Researcher: What surface does this 94-residue minibinder cover on its target, a RES domain-containing protein from Flavobacterium?

The target sequence is: MTSFKKSDLKYENQYVWKRDSGDGPYIGKIDRDRLDRNEGYEVLYFANSNLSSTSTVRDLHKFEDLIRELPSREVMKENIIKYIRDNW

The starting binder is: SKIEAELRKKSSEELLNIVFSVIALINKTGAGKVPKETMLRAQTSVKVLGERGAESLVKKIRARAKQSDDLYIVPILGAVKDALDAIKKAKGLQ

Predicted complex (target, then binder):
Amino acid sequence: MTSFKKSDLKYENQYVWKRDSGDGPYIGKIDRDRLDRNEGYEVLYFANSNLSSTSTVRDLHKFEDLIRELPSREVMKENIIKYIRDNW
Amino acid sequence: SKIEAELRKKSSEELLNIVFSVIALINKTGAGKVPKETMLRAQTSVKVLGERGAESLVKKIRARAKQSDDLYIVPILGAVKDALDAIKKAKGLQ
């Protein structure tokens, strides 16, 4: 995983943050197939799980911008990944 | 840098093959297993190809990279965009 933080996100102040950072060990109840793009911890986890160790904060912001271009009905991670790749 | 100096000694075909082999490695190992220095070699190879004006080779890299479903490919796509932009700018200045 890359190690981006909440504060690295371009839209940090616009996401909903349902979980407190620093709660006990992470158990991982995030939906495997779907992304809630309005939930900050889900977006951060998605970025850290998929972006390269050579990715920069500028890359993270482009990743966020591309997710936000998709219509709200598009929730499938597989399709979001393909869109990001195709429009990078 | 030492990596960049080494890569500048290589032919454009050798640089293309380096990038293709890294794309293949990304596809084989999945997210998170390609070493950072391996990624940097691929990114720098694309940069050098761009500096050489090797537009057709950079476009081949773009086409191959866009076949991947692994977002580890993103820094290579970023390098491709930068290389193509640099080639376009150089043509406009001539």

Modeller: It covers a loop running from target Leu51 to Thr54, a neighboring helical surface that includes Asn50, Phe63, Ile81, Ile84, Arg85 and Asp86, and the terminal Trp88. All structures and outcomes here are computed predictions, with no experimental measurement behind them. Each variant is compared with the template, meaning the best design so far, and only swaps that improve on it carry forward.

Researcher: What does p.Asp69Gly do? In the starting binder, this loop aspartate forms a salt bridge with target Arg85.

Modeller: The predicted effect is negative, and the variant has no reliable placement on the target. Glycine removes the side chain and adds backbone freedom, either of which could unsettle the loop.

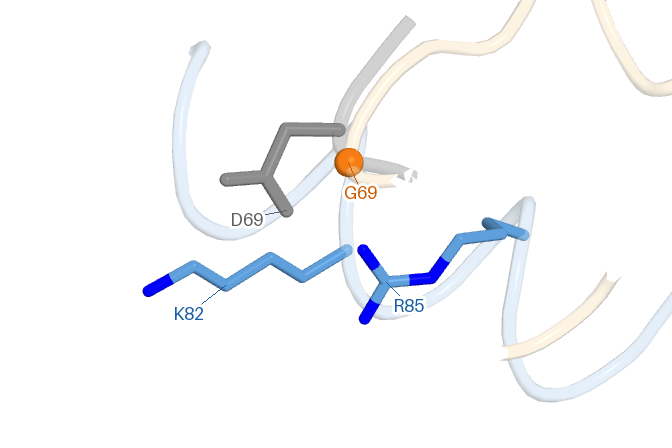
Binder swap p.Asp69Gly, with the old side chain in gray, the new residue in orange, and target Lys82 and Arg85 in blue. Dashes in these pictures mark polar contacts in a single prediction; the text goes by what most predictions agree on, which may be fewer bonds.

Researcher: Binder Leu71, in helix 5, nestles against target Asn50, Phe63, Ile81, Ile84 and Arg85. How does p.Leu71Tyr fare?

Modeller: It is strongly disfavored by the calculation, which finds no convincing bound arrangement. This largely hydrophobic pocket probably has trouble accommodating a bigger ring with a polar hydroxyl.

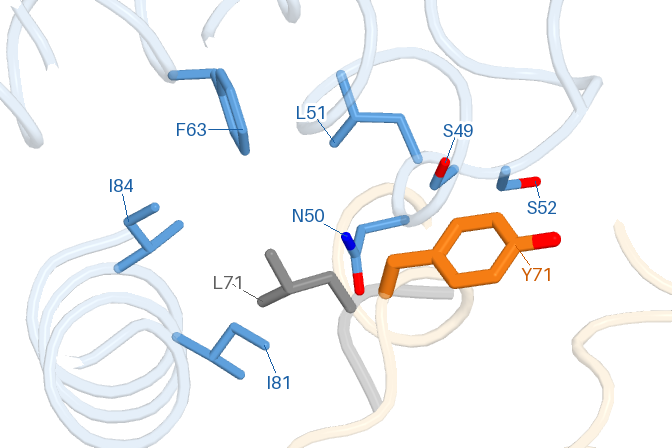
Binder swap p.Leu71Tyr, overlaid on the template's pose near target Asn50, Phe63, Ile81 and Ile84.

Researcher: What about p.Lys36Tyr, in binder helix 3? The lysine only grazes target Ser53 and Thr54.

Modeller: Predicted affinity rises, and this variant becomes the template. Tyr36 rests against both residues, although binder Leu40 loses its contact with Thr54. A broad, rigid ring likely covers the target loop better than a flexible, charged chain.

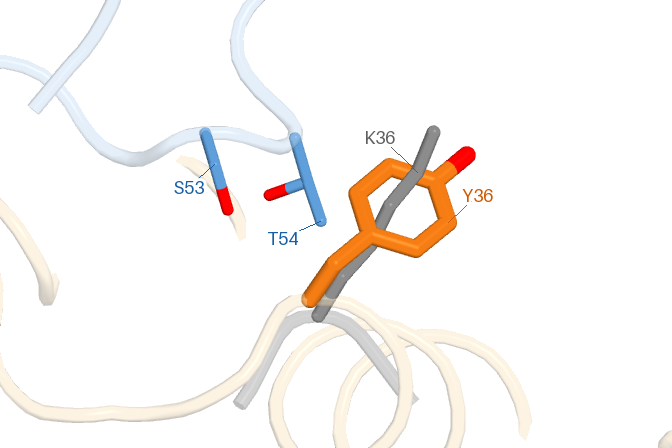
Binder swap p.Lys36Tyr beside target Ser53 and Thr54.

Researcher: On the same helix, Gln43 hydrogen-bonds to target Thr54. What happens with p.Gln43Glu?

Modeller: Predicted affinity falls sharply. Glutamate keeps a hydrogen bond to Thr54 and also presses against it, so the contacts don't explain the drop. One possibility is the cost of partly burying a negative charge.

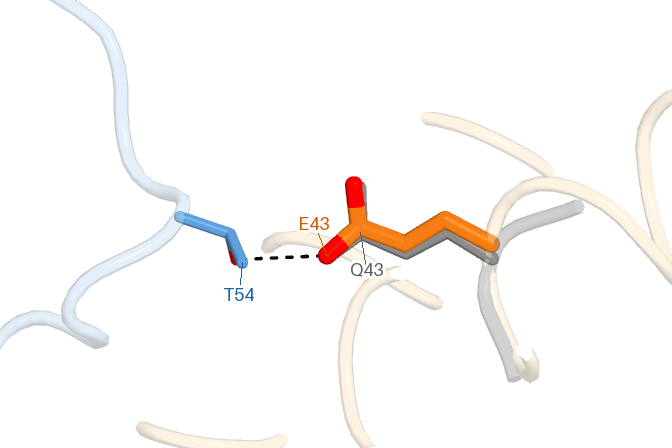
Binder swap p.Gln43Glu next to target Thr54.

Researcher: And p.Asp70Gln? This binder loop residue has no lasting contact with the target.

Modeller: That is predicted to be very damaging. Gln70 finds no steady partner either, and neighboring Asp69 loses its salt bridge to target Arg85. Asp70 may help shape the loop, since aspartate often stabilizes turns and the starts of helices.

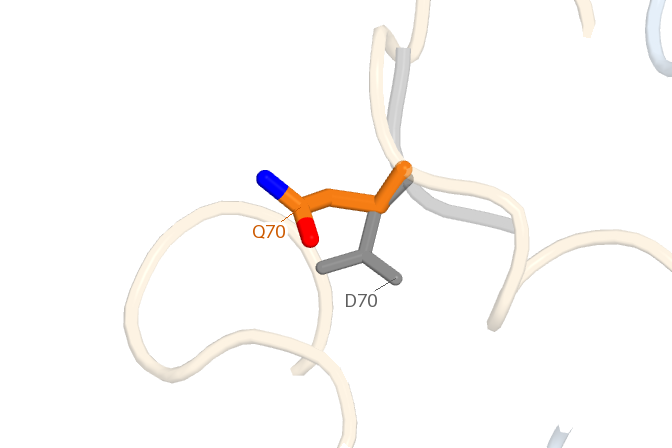
Binder swap p.Asp70Gln, with no target residue near enough to draw.

Researcher: How does p.Asp69Lys do, reversing the charge of the loop residue paired with target Arg85?

Modeller: The predicted effect is strongly negative. Lys69 merely brushes target Ile81 and Arg85, and binder Lys66 loses its hydrogen bond to the backbone of target Asp86. Beyond removing the salt bridge, lysine probably introduces repulsion near target Arg85 and Lys82.

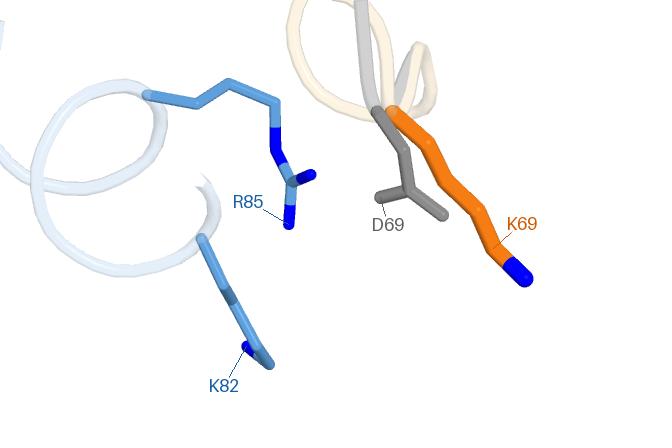
Binder swap p.Asp69Lys with target Lys82 and Arg85.

Researcher: In this template, Leu71 of helix 5 touches target Asn50, Phe63, Ile81 and Ile84. What comes of p.Leu71Phe?

Modeller: The calculation disfavors it heavily and leaves the binder's position uncertain. Phenylalanine lacks tyrosine's hydroxyl yet also fares badly, suggesting that the aromatic ring itself fits poorly.

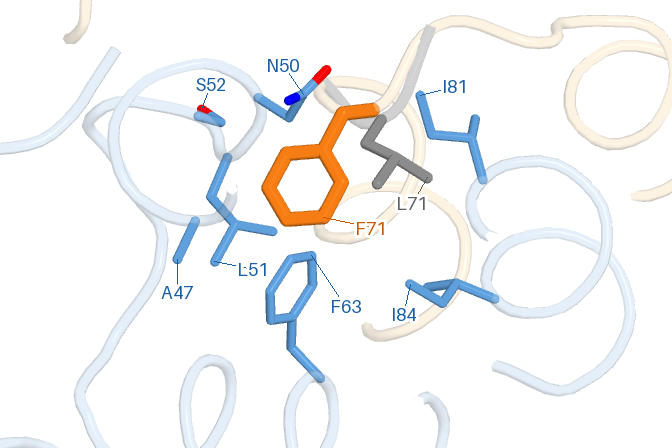
Binder swap p.Leu71Phe, superimposed on the template's pose among target Asn50, Phe63, Ile81 and Ile84.

Researcher: What about p.Gln43Gly, at the helix 3 position that hydrogen-bonds to target Thr54?

Modeller: Predicted affinity falls steeply, and no dependable complex emerges. Glycine has no side chain to reach Thr54 and tends to destabilize helices, so both effects may contribute.

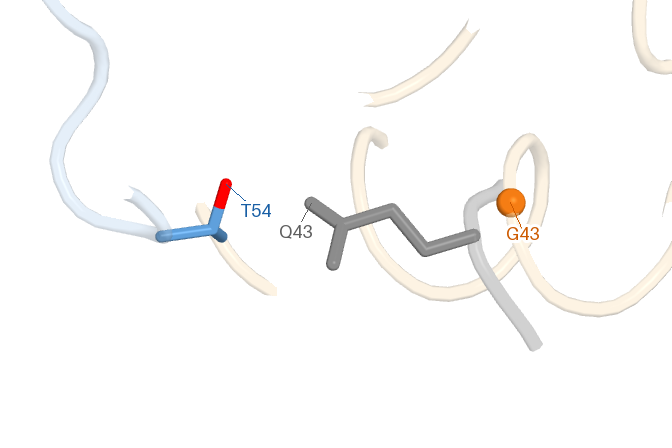
Binder swap p.Gln43Gly near target Thr54.

Researcher: And if p.Gln43Met replaces that same partner of Thr54?

Modeller: It is disfavored by the calculation, though less severely than glutamate or glycine. Methionine leans on Thr54 without the hydrogen bond, while binder Tyr72 gains contact with target Asn50. Together, these swaps suggest that the site prefers a side chain that is both neutral and able to hydrogen-bond.

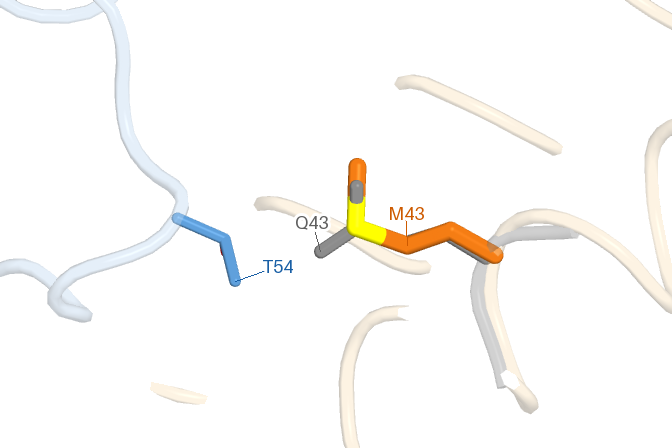
Binder swap p.Gln43Met alongside target Thr54.

Researcher: What does p.Leu71Ile do in helix 5, where leucine meets target Asn50, Phe63, Ile81 and Ile84?

Modeller: It is predicted to be highly damaging, with no trustworthy docking of the binder. Isoleucine matches leucine in size and is also hydrophobic, but it branches closer to the backbone. The pocket therefore seems to select for shape.

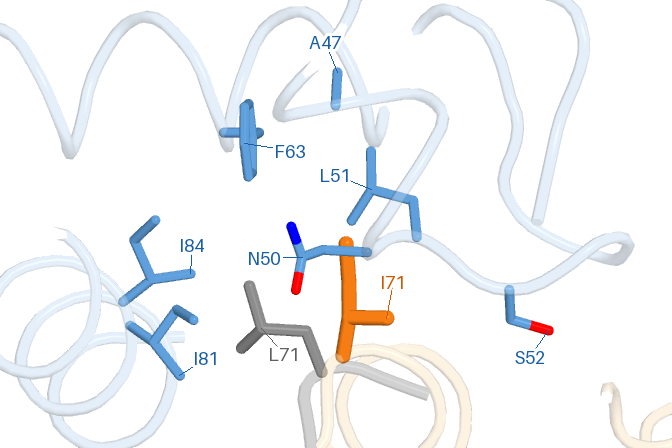
Binder swap p.Leu71Ile, laid over the template's pose with target Asn50, Phe63, Ile81 and Ile84.

Researcher: Binder Ser68, in the loop, hydrogen-bonds through its backbone to target Arg85. How does p.Ser68Asp fare?

Modeller: The predicted effect is large and negative, and the binding mode becomes unclear. An acid near arginine might look attractive, but the existing bond depends on backbone position. Aspartate may alter that geometry or crowd negative charge beside binder Asp69 and Asp70.

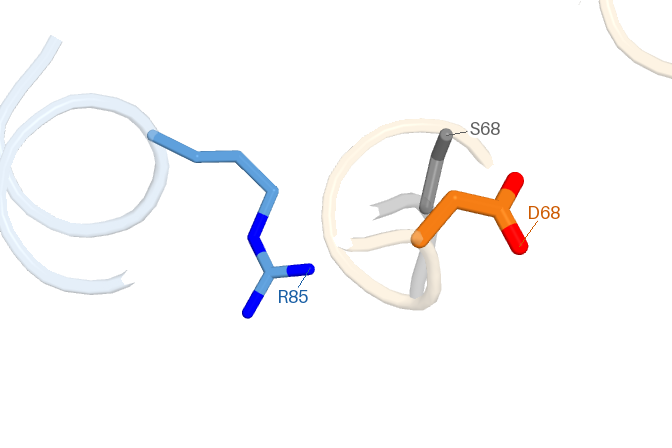
Binder swap p.Ser68Asp beside target Arg85.

Researcher: In binder helix 4, Lys66 makes a backbone hydrogen bond to target Arg85 and also bonds to the backbone of target Asp86. What follows from p.Lys66Asp?

Modeller: Predicted affinity falls a long way, and the binder cannot be placed with confidence. Aspartate is probably too short to reproduce lysine's reach, and target Asp86 may repel it.

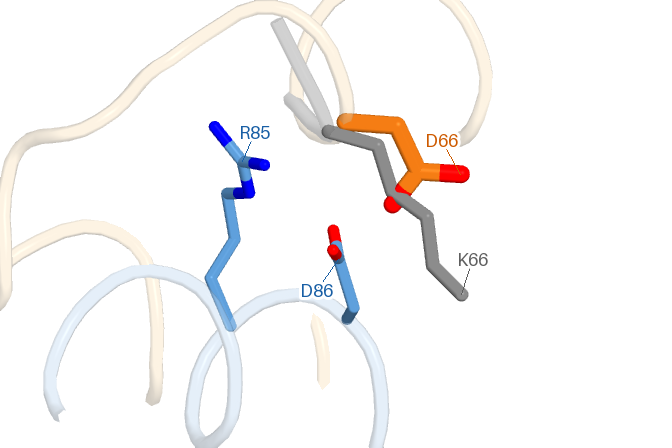
Binder swap p.Lys66Asp, overlaid on the template's pose by target Arg85 and Asp86.

Researcher: Pro75, in binder helix 5, sits against target Ser52. What about p.Pro75Ala?

Modeller: This swap is favored by the calculation and joins Tyr36 in the template. Ala75 only skims target Ser52 and Thr54, but binder Tyr72 gains contact with target Asn50, and binder Ile73 with target Arg85. Meanwhile, binder Lys66 loses its bond to target Asp86, and binder Leu77 leaves target Trp88. Removing a proline may let the helix relax and settle differently.

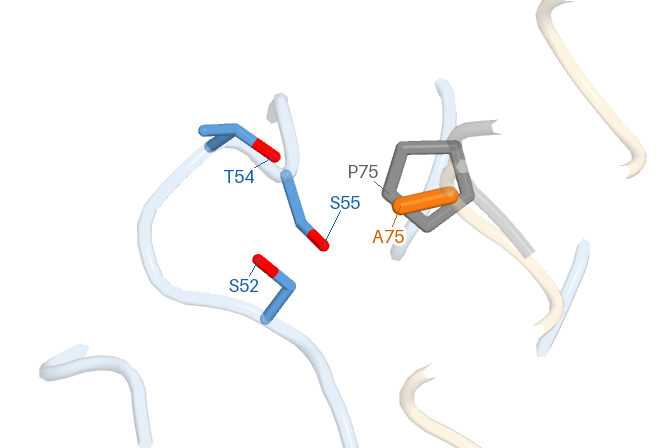
Binder swap p.Pro75Ala with target Ser52, Thr54 and Ser55.

Researcher: Tyr72, on that helix, now hydrogen-bonds to the backbone of target Met1 and lies against Asn50, Leu51 and Ser52. What does p.Tyr72Ala do?

Modeller: It is predicted to be advantageous, so it carries forward too. Ala72 keeps the Ser52 contact and forms a backbone-to-backbone hydrogen bond with target Asn50. Binder Leu71 gains target Leu51 and gives up Arg85. The smaller side chain plausibly lets the helix backbone approach the target more closely.

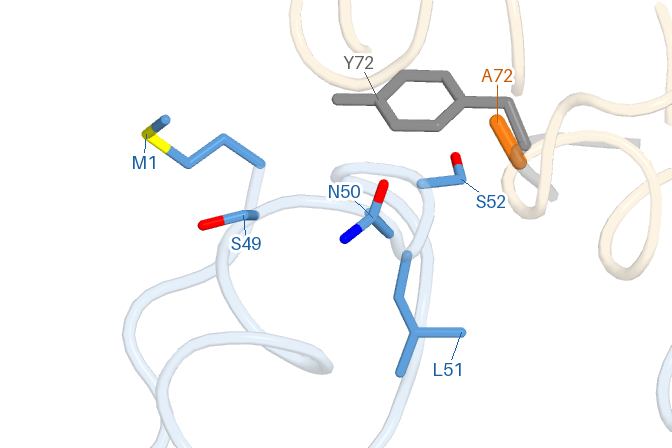
Binder swap p.Tyr72Ala near target Met1, Asn50, Leu51 and Ser52.

Researcher: Farther along helix 5, Leu77 now rests on target Arg85. How does p.Leu77Trp turn out?

Modeller: The calculation strongly disfavors it. Trp77 makes only glancing contact with target Arg85 and Trp88. Backbone hydrogen bonds also disappear, from binder Lys66 to target Arg85 and from binder Val74 to target Trp88. The bulky indole may wedge this edge of the interface apart.

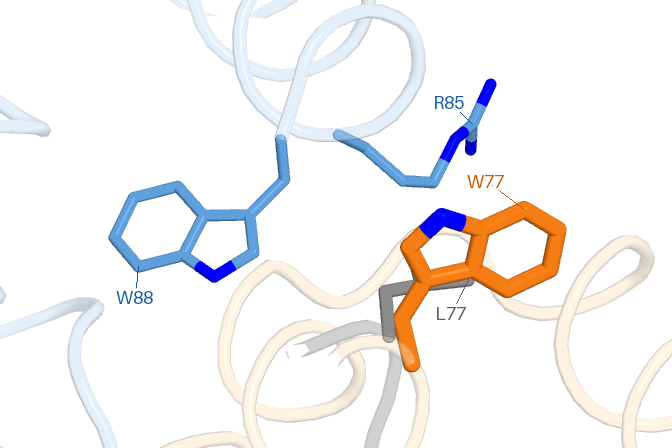
Binder swap p.Leu77Trp next to target Arg85 and Trp88.

Researcher: Back in the binder loop, Asp69 still forms its salt bridge with target Arg85. What happens with p.Asp69Leu?

Modeller: It is predicted to be tolerated, with essentially no change, so the template keeps aspartate. Leu69 lies against target Lys82 instead. Packing along that lysine's hydrocarbon stem may offset the lost bridge, a compensation that neither glycine nor lysine shows in the earlier templates.

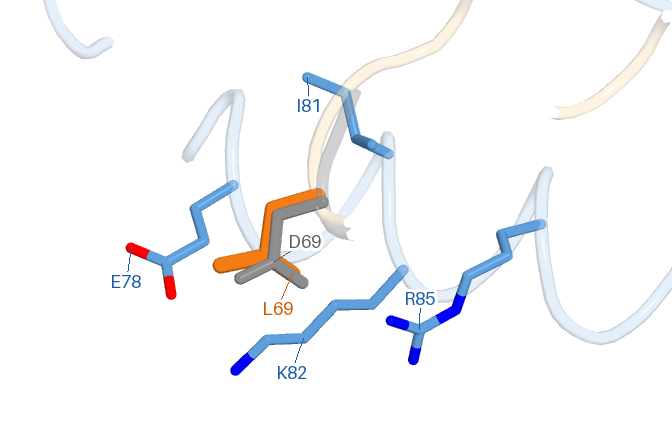
Binder swap p.Asp69Leu among target Glu78, Ile81, Lys82 and Arg85.

Researcher: With both new alanines in helix 5, Leu71 touches target Asn50, Leu51, Phe63, Ile81 and Ile84. How does p.Leu71Phe do in this setting?

Modeller: Predicted affinity again falls sharply, without a well-defined bound position. The nearby swaps apparently leave the pocket no more suitable for a ring.

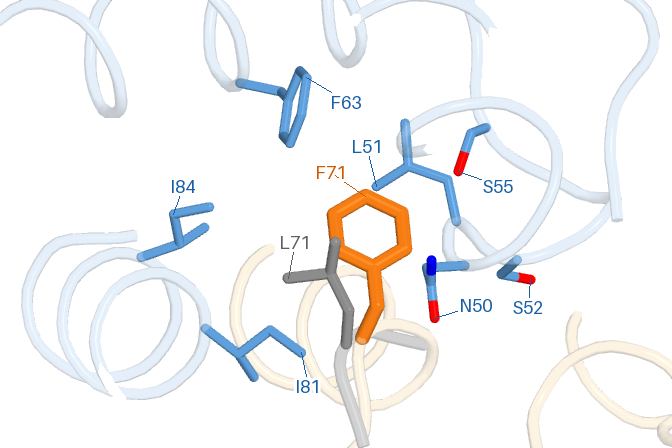
Binder swap p.Leu71Phe, placed on the template's pose with target Asn50, Leu51, Phe63, Ile81 and Ile84.

Researcher: And p.Pro35Gln? This binder loop proline scarcely reaches target Ser53.

Modeller: The predicted effect is neutral, and the template stays as it is. Glutamine touches Ser53 just as lightly, so the position probably contributes little to the interface.

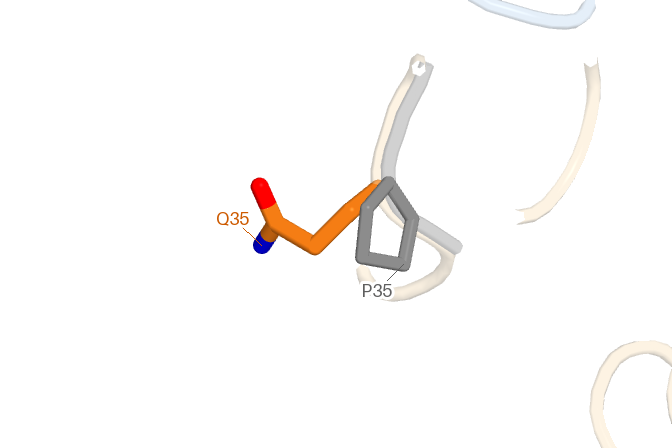
Binder swap p.Pro35Gln, with no target residue close enough to appear.

Researcher: Which design comes out best overall?

Modeller: The one carrying p.Lys36Tyr + p.Tyr72Ala + p.Pro75Ala. The calculation strongly favors it over the starting binder, and its interface is predicted with confidence.

Its sequence is: SKIEAELRKKSSEELLNIVFSVIALINKTGAGKVPYETMLRAQTSVKVLGERGAESLVKKIRARAKQSDDLAIVAILGAVKDALDAIKKAKGLQ

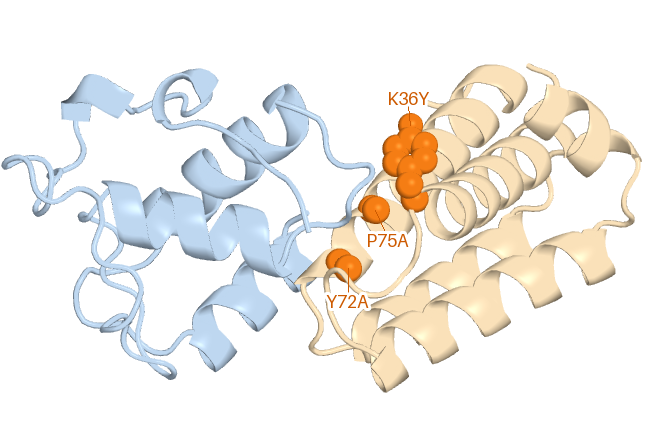
The whole final complex, with the target in pale blue, the binder in pale orange and the side chains that differ from the start as orange spheres.

Researcher: So what does this target want from a binder?

Modeller: The predictions favor leucine at binder position 71, seated among target Asn50, Leu51, Phe63, Ile81 and Ile84. Nearby, they favor small, helix-friendly alanines at binder positions 72 and 75, with the backbone of Ala72 bonding to target Asn50. Over target Ser53 and Thr54, they prefer a tyrosine ring at binder position 36 and a neutral, hydrogen-bonding glutamine at 43.

Around target Arg85, the modelled interface uses backbone bonds from binder Lys66 and Ser68 and packing from binder Ile73 and Leu77, while binder Val74 holds target Trp88. Binder position 69 accepts either a salt-bridging aspartate or a packing leucine, and Asp70 is worth keeping even without a steady target contact.

The predictions argue against aromatic rings or isoleucine at binder position 71, tryptophan at 77, lysine or glycine at 69, aspartate at 66 or 68, and glutamate, glycine or methionine at 43.